# Nanobody variants against a PilZ domain protein

The target was a PilZ domain-containing protein from Gammaproteobacteria.

Target sequence: MQNFVLKFNNDRELYMAYMPFLKHGGLFIKTEEQLELGDEISLEVLMPGEIEVAKLDTVVCWITPHGAQNGTEPGVGVAFVTDENHIRNQIESALGRMLNSKDPTYTM

Starting nanobody, numbered sequentially along the chain: QLQLVESGGGLVQAGGSMRLSCAASRNFDIEIWGWHRQAPGKQRELVAKIYDSRTDYADSVKGRFTISRDNTKNTVYLQMNSLKVEDTAVYYCAAIGSDGPNGYWGQGTQVTVSS

All structures and binding outcomes here were predicted by computer, not measured.

## 1. S53G

The nanobody's Ser53, in CDR2, had no consistent contact with the target. S53G left predicted binding level with the starting sequence, which remained the parent. Gly53 made no lasting contact either, although framework Gln43 shifted from target Gly71 to Gln69.

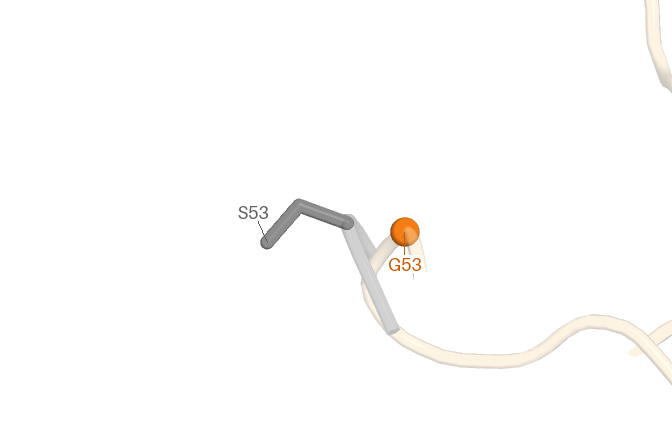
S53G, with the old side chain gray and the new one orange; target residues, blue in other close-ups, are too distant to appear. Here and below, any dashes link polar atoms that lie close in one sampled model; a bond that most other predictions lack is treated as absent in the text.

## 2. A95F and P101L

In CDR3, Ala95 grazed target Trp62 and Met108, while Pro101 rested on target Leu37 and Gly38. The mutant was predicted to be a far weaker binder than the parent sequence. It could not be placed reliably, so neither change could be singled out.

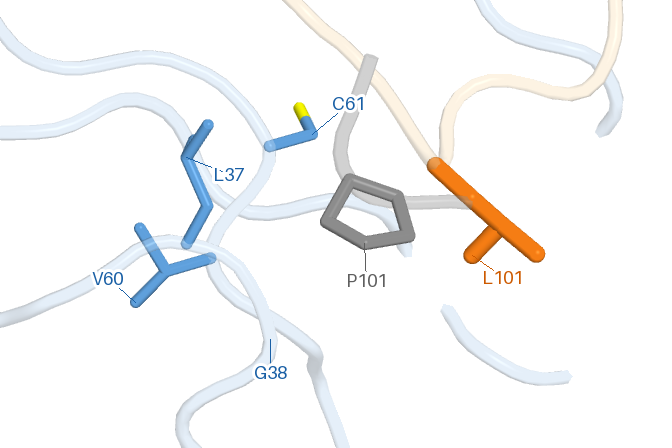
P101L beside target Leu37, Gly38, Val60 and Cys61.

## 3. Y51N

Tyr51 in CDR2 lay against target Phe21. For predicted binding, Y51N was harmful. No dependable complex emerged, but a small polar amide probably could not replace an aromatic ring against phenylalanine.

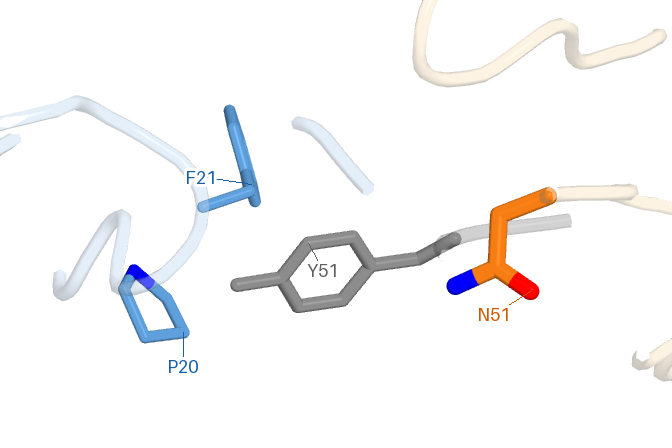
Y51N with target Pro20 and Phe21.

## 4. E31K and D56W

Glu31 in CDR1 touched target Phe21, and Asp56 in CDR2 formed a salt bridge with target Lys102. In the predictions, this mutant bound far more strongly, and it became the parent sequence.

Lys31 still met Phe21. Trp56 gave up the salt bridge but covered target Lys102 and Pro104, and binder Lys49 gained a hydrogen bond to the Lys102 backbone. A broad indole plausibly suited the proline ring and lysine's hydrocarbon stem, though neither change was tested alone.

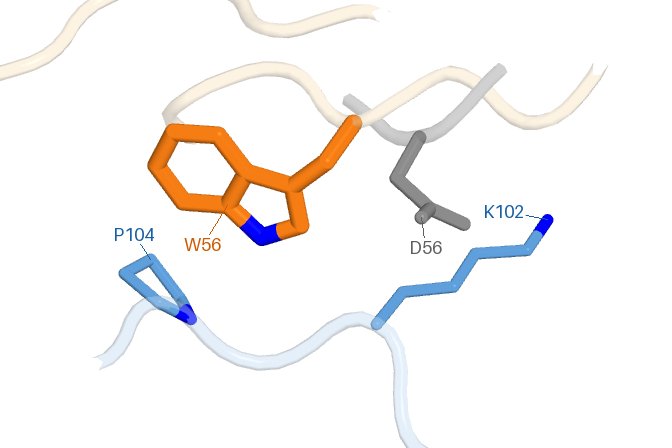
D56W with target Lys102 and Pro104.

## 5. I32L and G103I

Ile32 in CDR1 contacted target Phe21 and Met108, while Gly103 in CDR3 shared a backbone hydrogen bond with target Cys61. The computed verdict was a severely impaired binder, with no reliable bound arrangement. A branched side chain at 103 may have obstructed the approach to the target strand, although I32L could also have contributed.

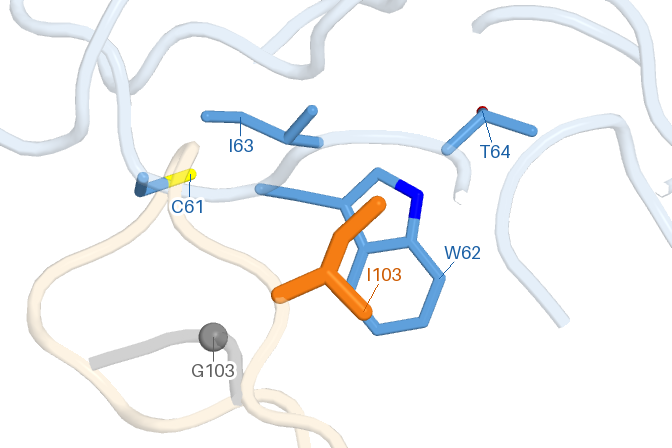
G103I overlaid on the parent's pose, with target Cys61, Trp62, Ile63 and Thr64.

## 6. G97V and P101V

Within CDR3, Gly97 brushed target Leu22, and Pro101 sat against target Leu37 and Gly38. This form was predicted to perform worse than the parent sequence. Val97 remained marginal, and Val101 only skimmed Leu37, Gly38 and the target's Val59 to Cys61 stretch. Losing proline's snug fit, or the loop shape that proline and glycine allowed, may have been responsible.

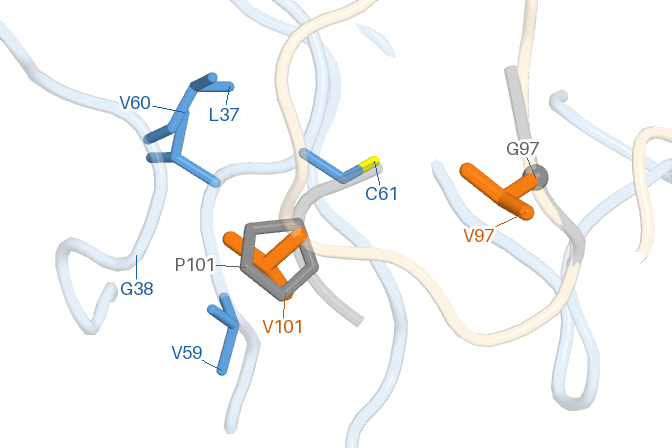
P101V and G97V with target Leu37, Gly38, Val59, Val60 and Cys61.

## 7. A94M

Ala94 in CDR3 was tucked against target Trp62 and Met108. With A94M, predicted binding fell far below that of the parent sequence. No convincing complex formed, suggesting that a space suited to a methyl group could not hold methionine.

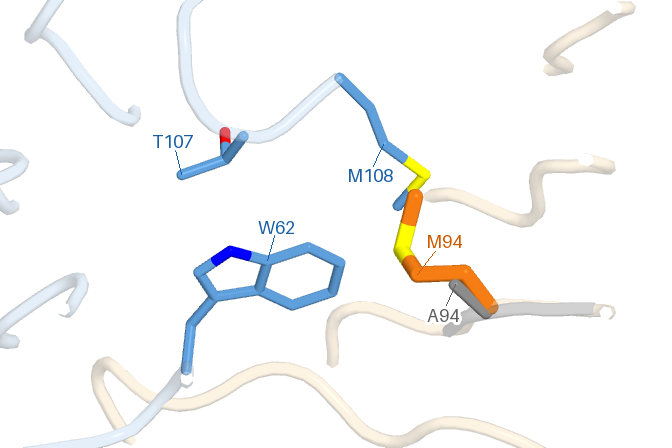
A94M overlaid on the parent's pose, with target Trp62, Thr107 and Met108.

## 8. I32V and W56N

Binder Ile32 touched target Phe21 and Met108, and binder Trp56 covered target Lys102 and Pro104. Compared with the parent sequence, this mutant was modelled as much the weaker binder.

Val32 kept the same partners, but Asn56 missed Pro104, and binder Lys49 lost its hydrogen bond to Lys102. That pointed toward the missing tryptophan, without clearing the shorter valine.

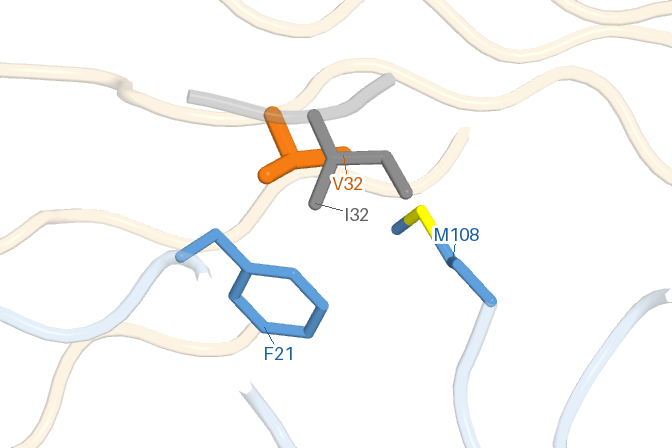
I32V with target Phe21 and Met108.

## 9. K49L

Lys49 in CDR2 hydrogen-bonded to the backbones of target Lys102 and Met108 and also leaned on Met108. K49L was very damaging to predicted binding, leaving no trustworthy placement. The likely reason was that leucine's side chain could neither reach as far nor donate hydrogen bonds.

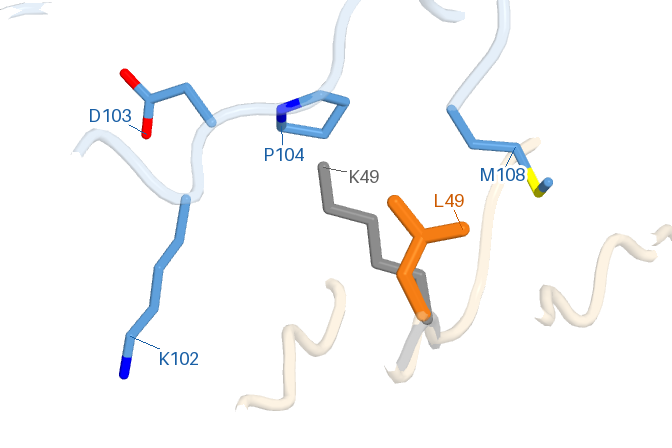
K49L overlaid on the parent's pose, with target Lys102, Asp103, Pro104 and Met108.

## 10. D99G and G103R

In CDR3, Asp99 now only grazed target Lys23, while Gly103 paired with the backbone of target Cys61. The mutant was expected to bind far less strongly than the parent sequence, and its position on the target was unresolved. Arginine may have crowded the strand, or removing a negative charge near Lys23 may have hurt.

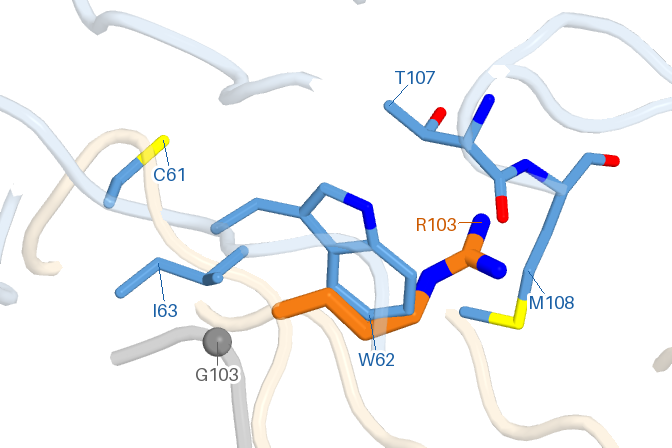
G103R overlaid on the parent's pose, with target Cys61, Trp62, Ile63, Thr107 and Met108.

## 11. S53G

S53G was tried again, now alongside Lys31 and Trp56, with binder Ser53 still lacking a steady target partner. The predicted verdict was an improved binder, and it became the parent sequence. Gly53 made no stable contact either, so the contacts did not explain the gain. Glycine may have eased the CDR2 turn in this particular background.

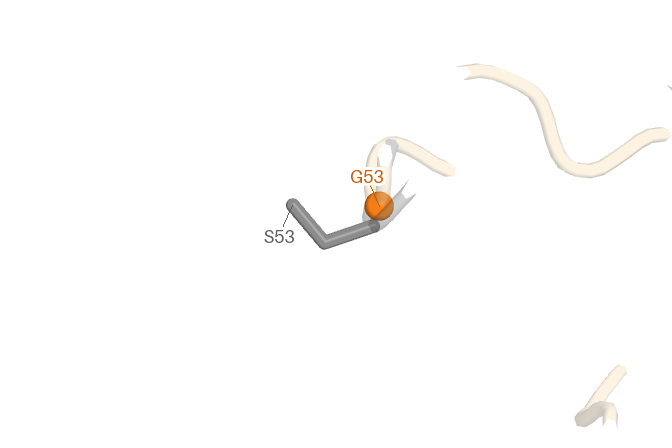
S53G, with no target residue near enough to draw.

## 12. Y51F

Tyr51 in CDR2 now lay against target Pro20 and Phe21. The Y51F form was predicted to perform on a par with the parent sequence, which was retained. Phe51 kept these partners, and framework Arg44 added a backbone hydrogen bond with target Gln69. Taken with Y51N, this suggested that the ring mattered and the hydroxyl was dispensable.

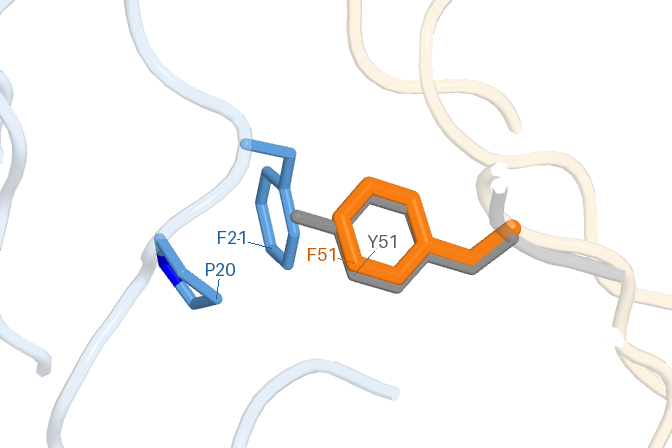
Y51F with target Pro20 and Phe21.

## 13. K31V and A94Y

Lys31 in CDR1 touched target Phe21, and Ala94 in CDR3 nestled against target Trp62 and Met108. Together, the changes sent predicted binding sharply down from the parent sequence, with no credible complex. Crowding at 94 would fit the A94M result, though the effect of K31V was not separated.

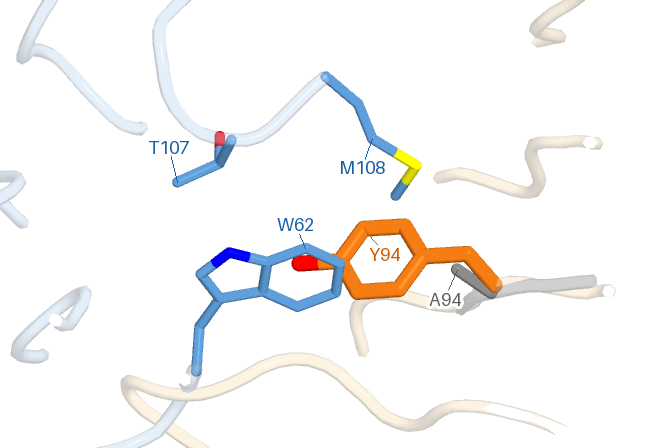
A94Y overlaid on the parent's pose, with target Trp62, Thr107 and Met108.

## 14. G103F and Y104A

In CDR3, Gly103 bonded to the backbone of target Cys61, and Tyr104 rested on target Leu37. This mutant was computed to be far weaker than the parent sequence.

Phe103 contacted target Leu37, Cys61 and Trp62, but the backbone hydrogen bond disappeared. Ala104 had no steady partner, and binder Ala94 lost Trp62. The new packing apparently could not repay those losses.

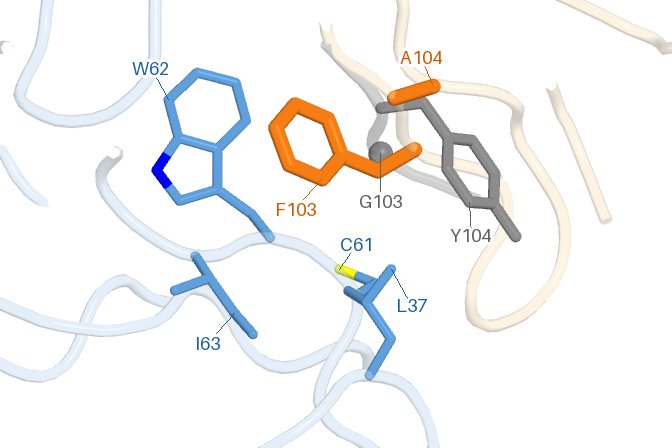
G103F and Y104A with target Leu37, Cys61, Trp62 and Ile63.

## 15. R54G and A95M

Arg54 in CDR2 hydrogen-bonded to the backbone of target Asn100 and lay against target Lys102. Ala95 in CDR3 lightly touched target Trp62 and Met108. The pair was beneficial for predicted binding and was carried into the parent sequence.

The contacts offered no explanation. Gly54 only brushed Lys102, Met95 stayed peripheral, and binder Tyr51 and Ile96 lost target Pro20 and Phe21, respectively. A more relaxed CDR2 turn or better packing within the nanobody might have helped.

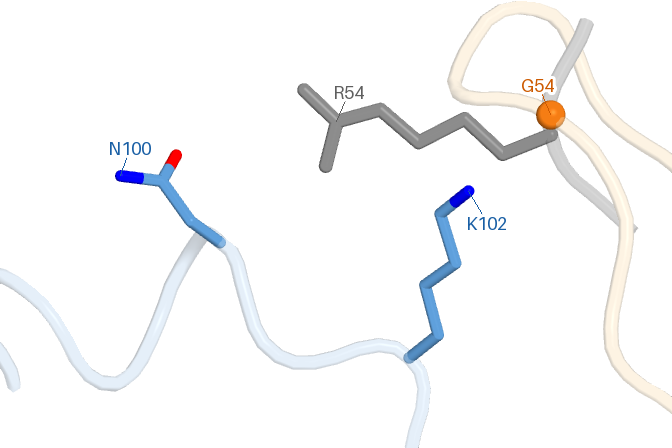
R54G with target Asn100 and Lys102.

## 16. W33I and G103V

Trp33 in CDR1 scarcely reached target Met108, while binder Gly103 held its backbone bond to target Cys61. The modelled verdict was a badly impaired binder relative to the parent sequence, with no well-defined complex. Valine may have disrupted the strand pairing, and losing tryptophan may have disturbed the nanobody's own packing.

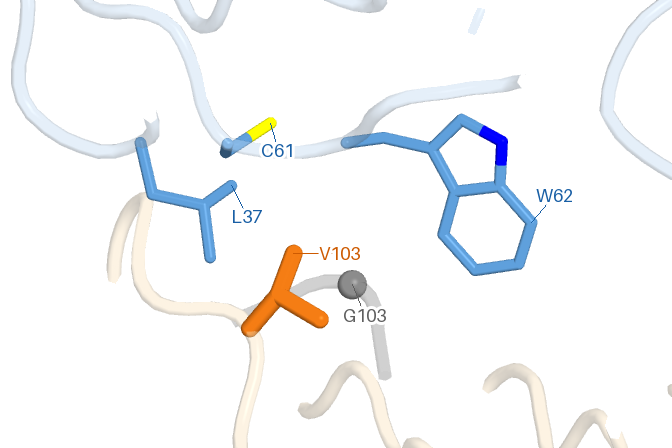
G103V with target Leu37, Cys61 and Trp62.

## The best design and what the target wants

Mutant 15 was the best overall, carrying E31K, S53G, R54G, D56W and A95M. It was predicted to bind far better than the start, with a confidently modelled interface.

Final sequence: QLQLVESGGGLVQAGGSMRLSCAASRNFDIKIWGWHRQAPGKQRELVAKIYDGGTWYADSVKGRFTISRDNTKNTVYLQMNSLKVEDTAVYYCAMIGSDGPNGYWGQGTQVTVSS

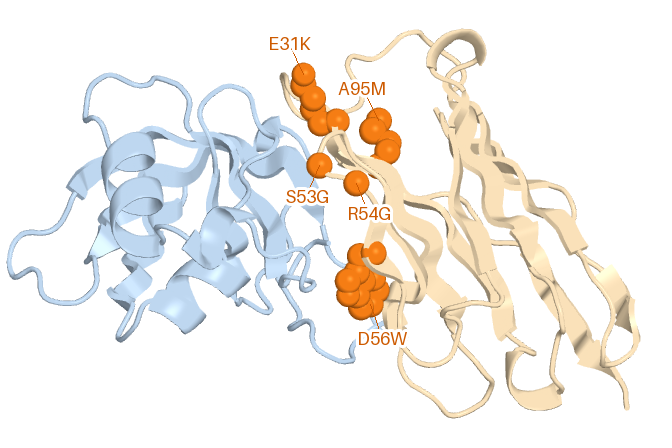
The final complex, with the target pale blue, the nanobody pale orange and side chains that differ from the start as orange spheres.

Along the target's Cys61 and Trp62 strand, the predictions favored small binder residues: alanine at 94 and glycine at 103, with its backbone hydrogen bond intact. Around them, binder Ile96 and Trp105 supplied hydrophobic contact with Trp62, and binder Pro101 fitted against target Leu37 and Gly38.

At target Phe21, they favored an aromatic ring at binder position 51, with binder Ile32 bridging to target Met108. Along the target's C-terminal loop, they favored lysine at 49 to bond with the backbone and, probably, tryptophan at 56 to cover target Lys102 and Pro104. Glycine at binder position 53 helped only once Lys31 and Trp56 were present.

The predictions argued against enlarging 94, removing the ring at 51 or losing the hydrogen-bond donor at 49. Every replacement of binder Pro101 or Gly103 also fared worse, though always in company with a second change.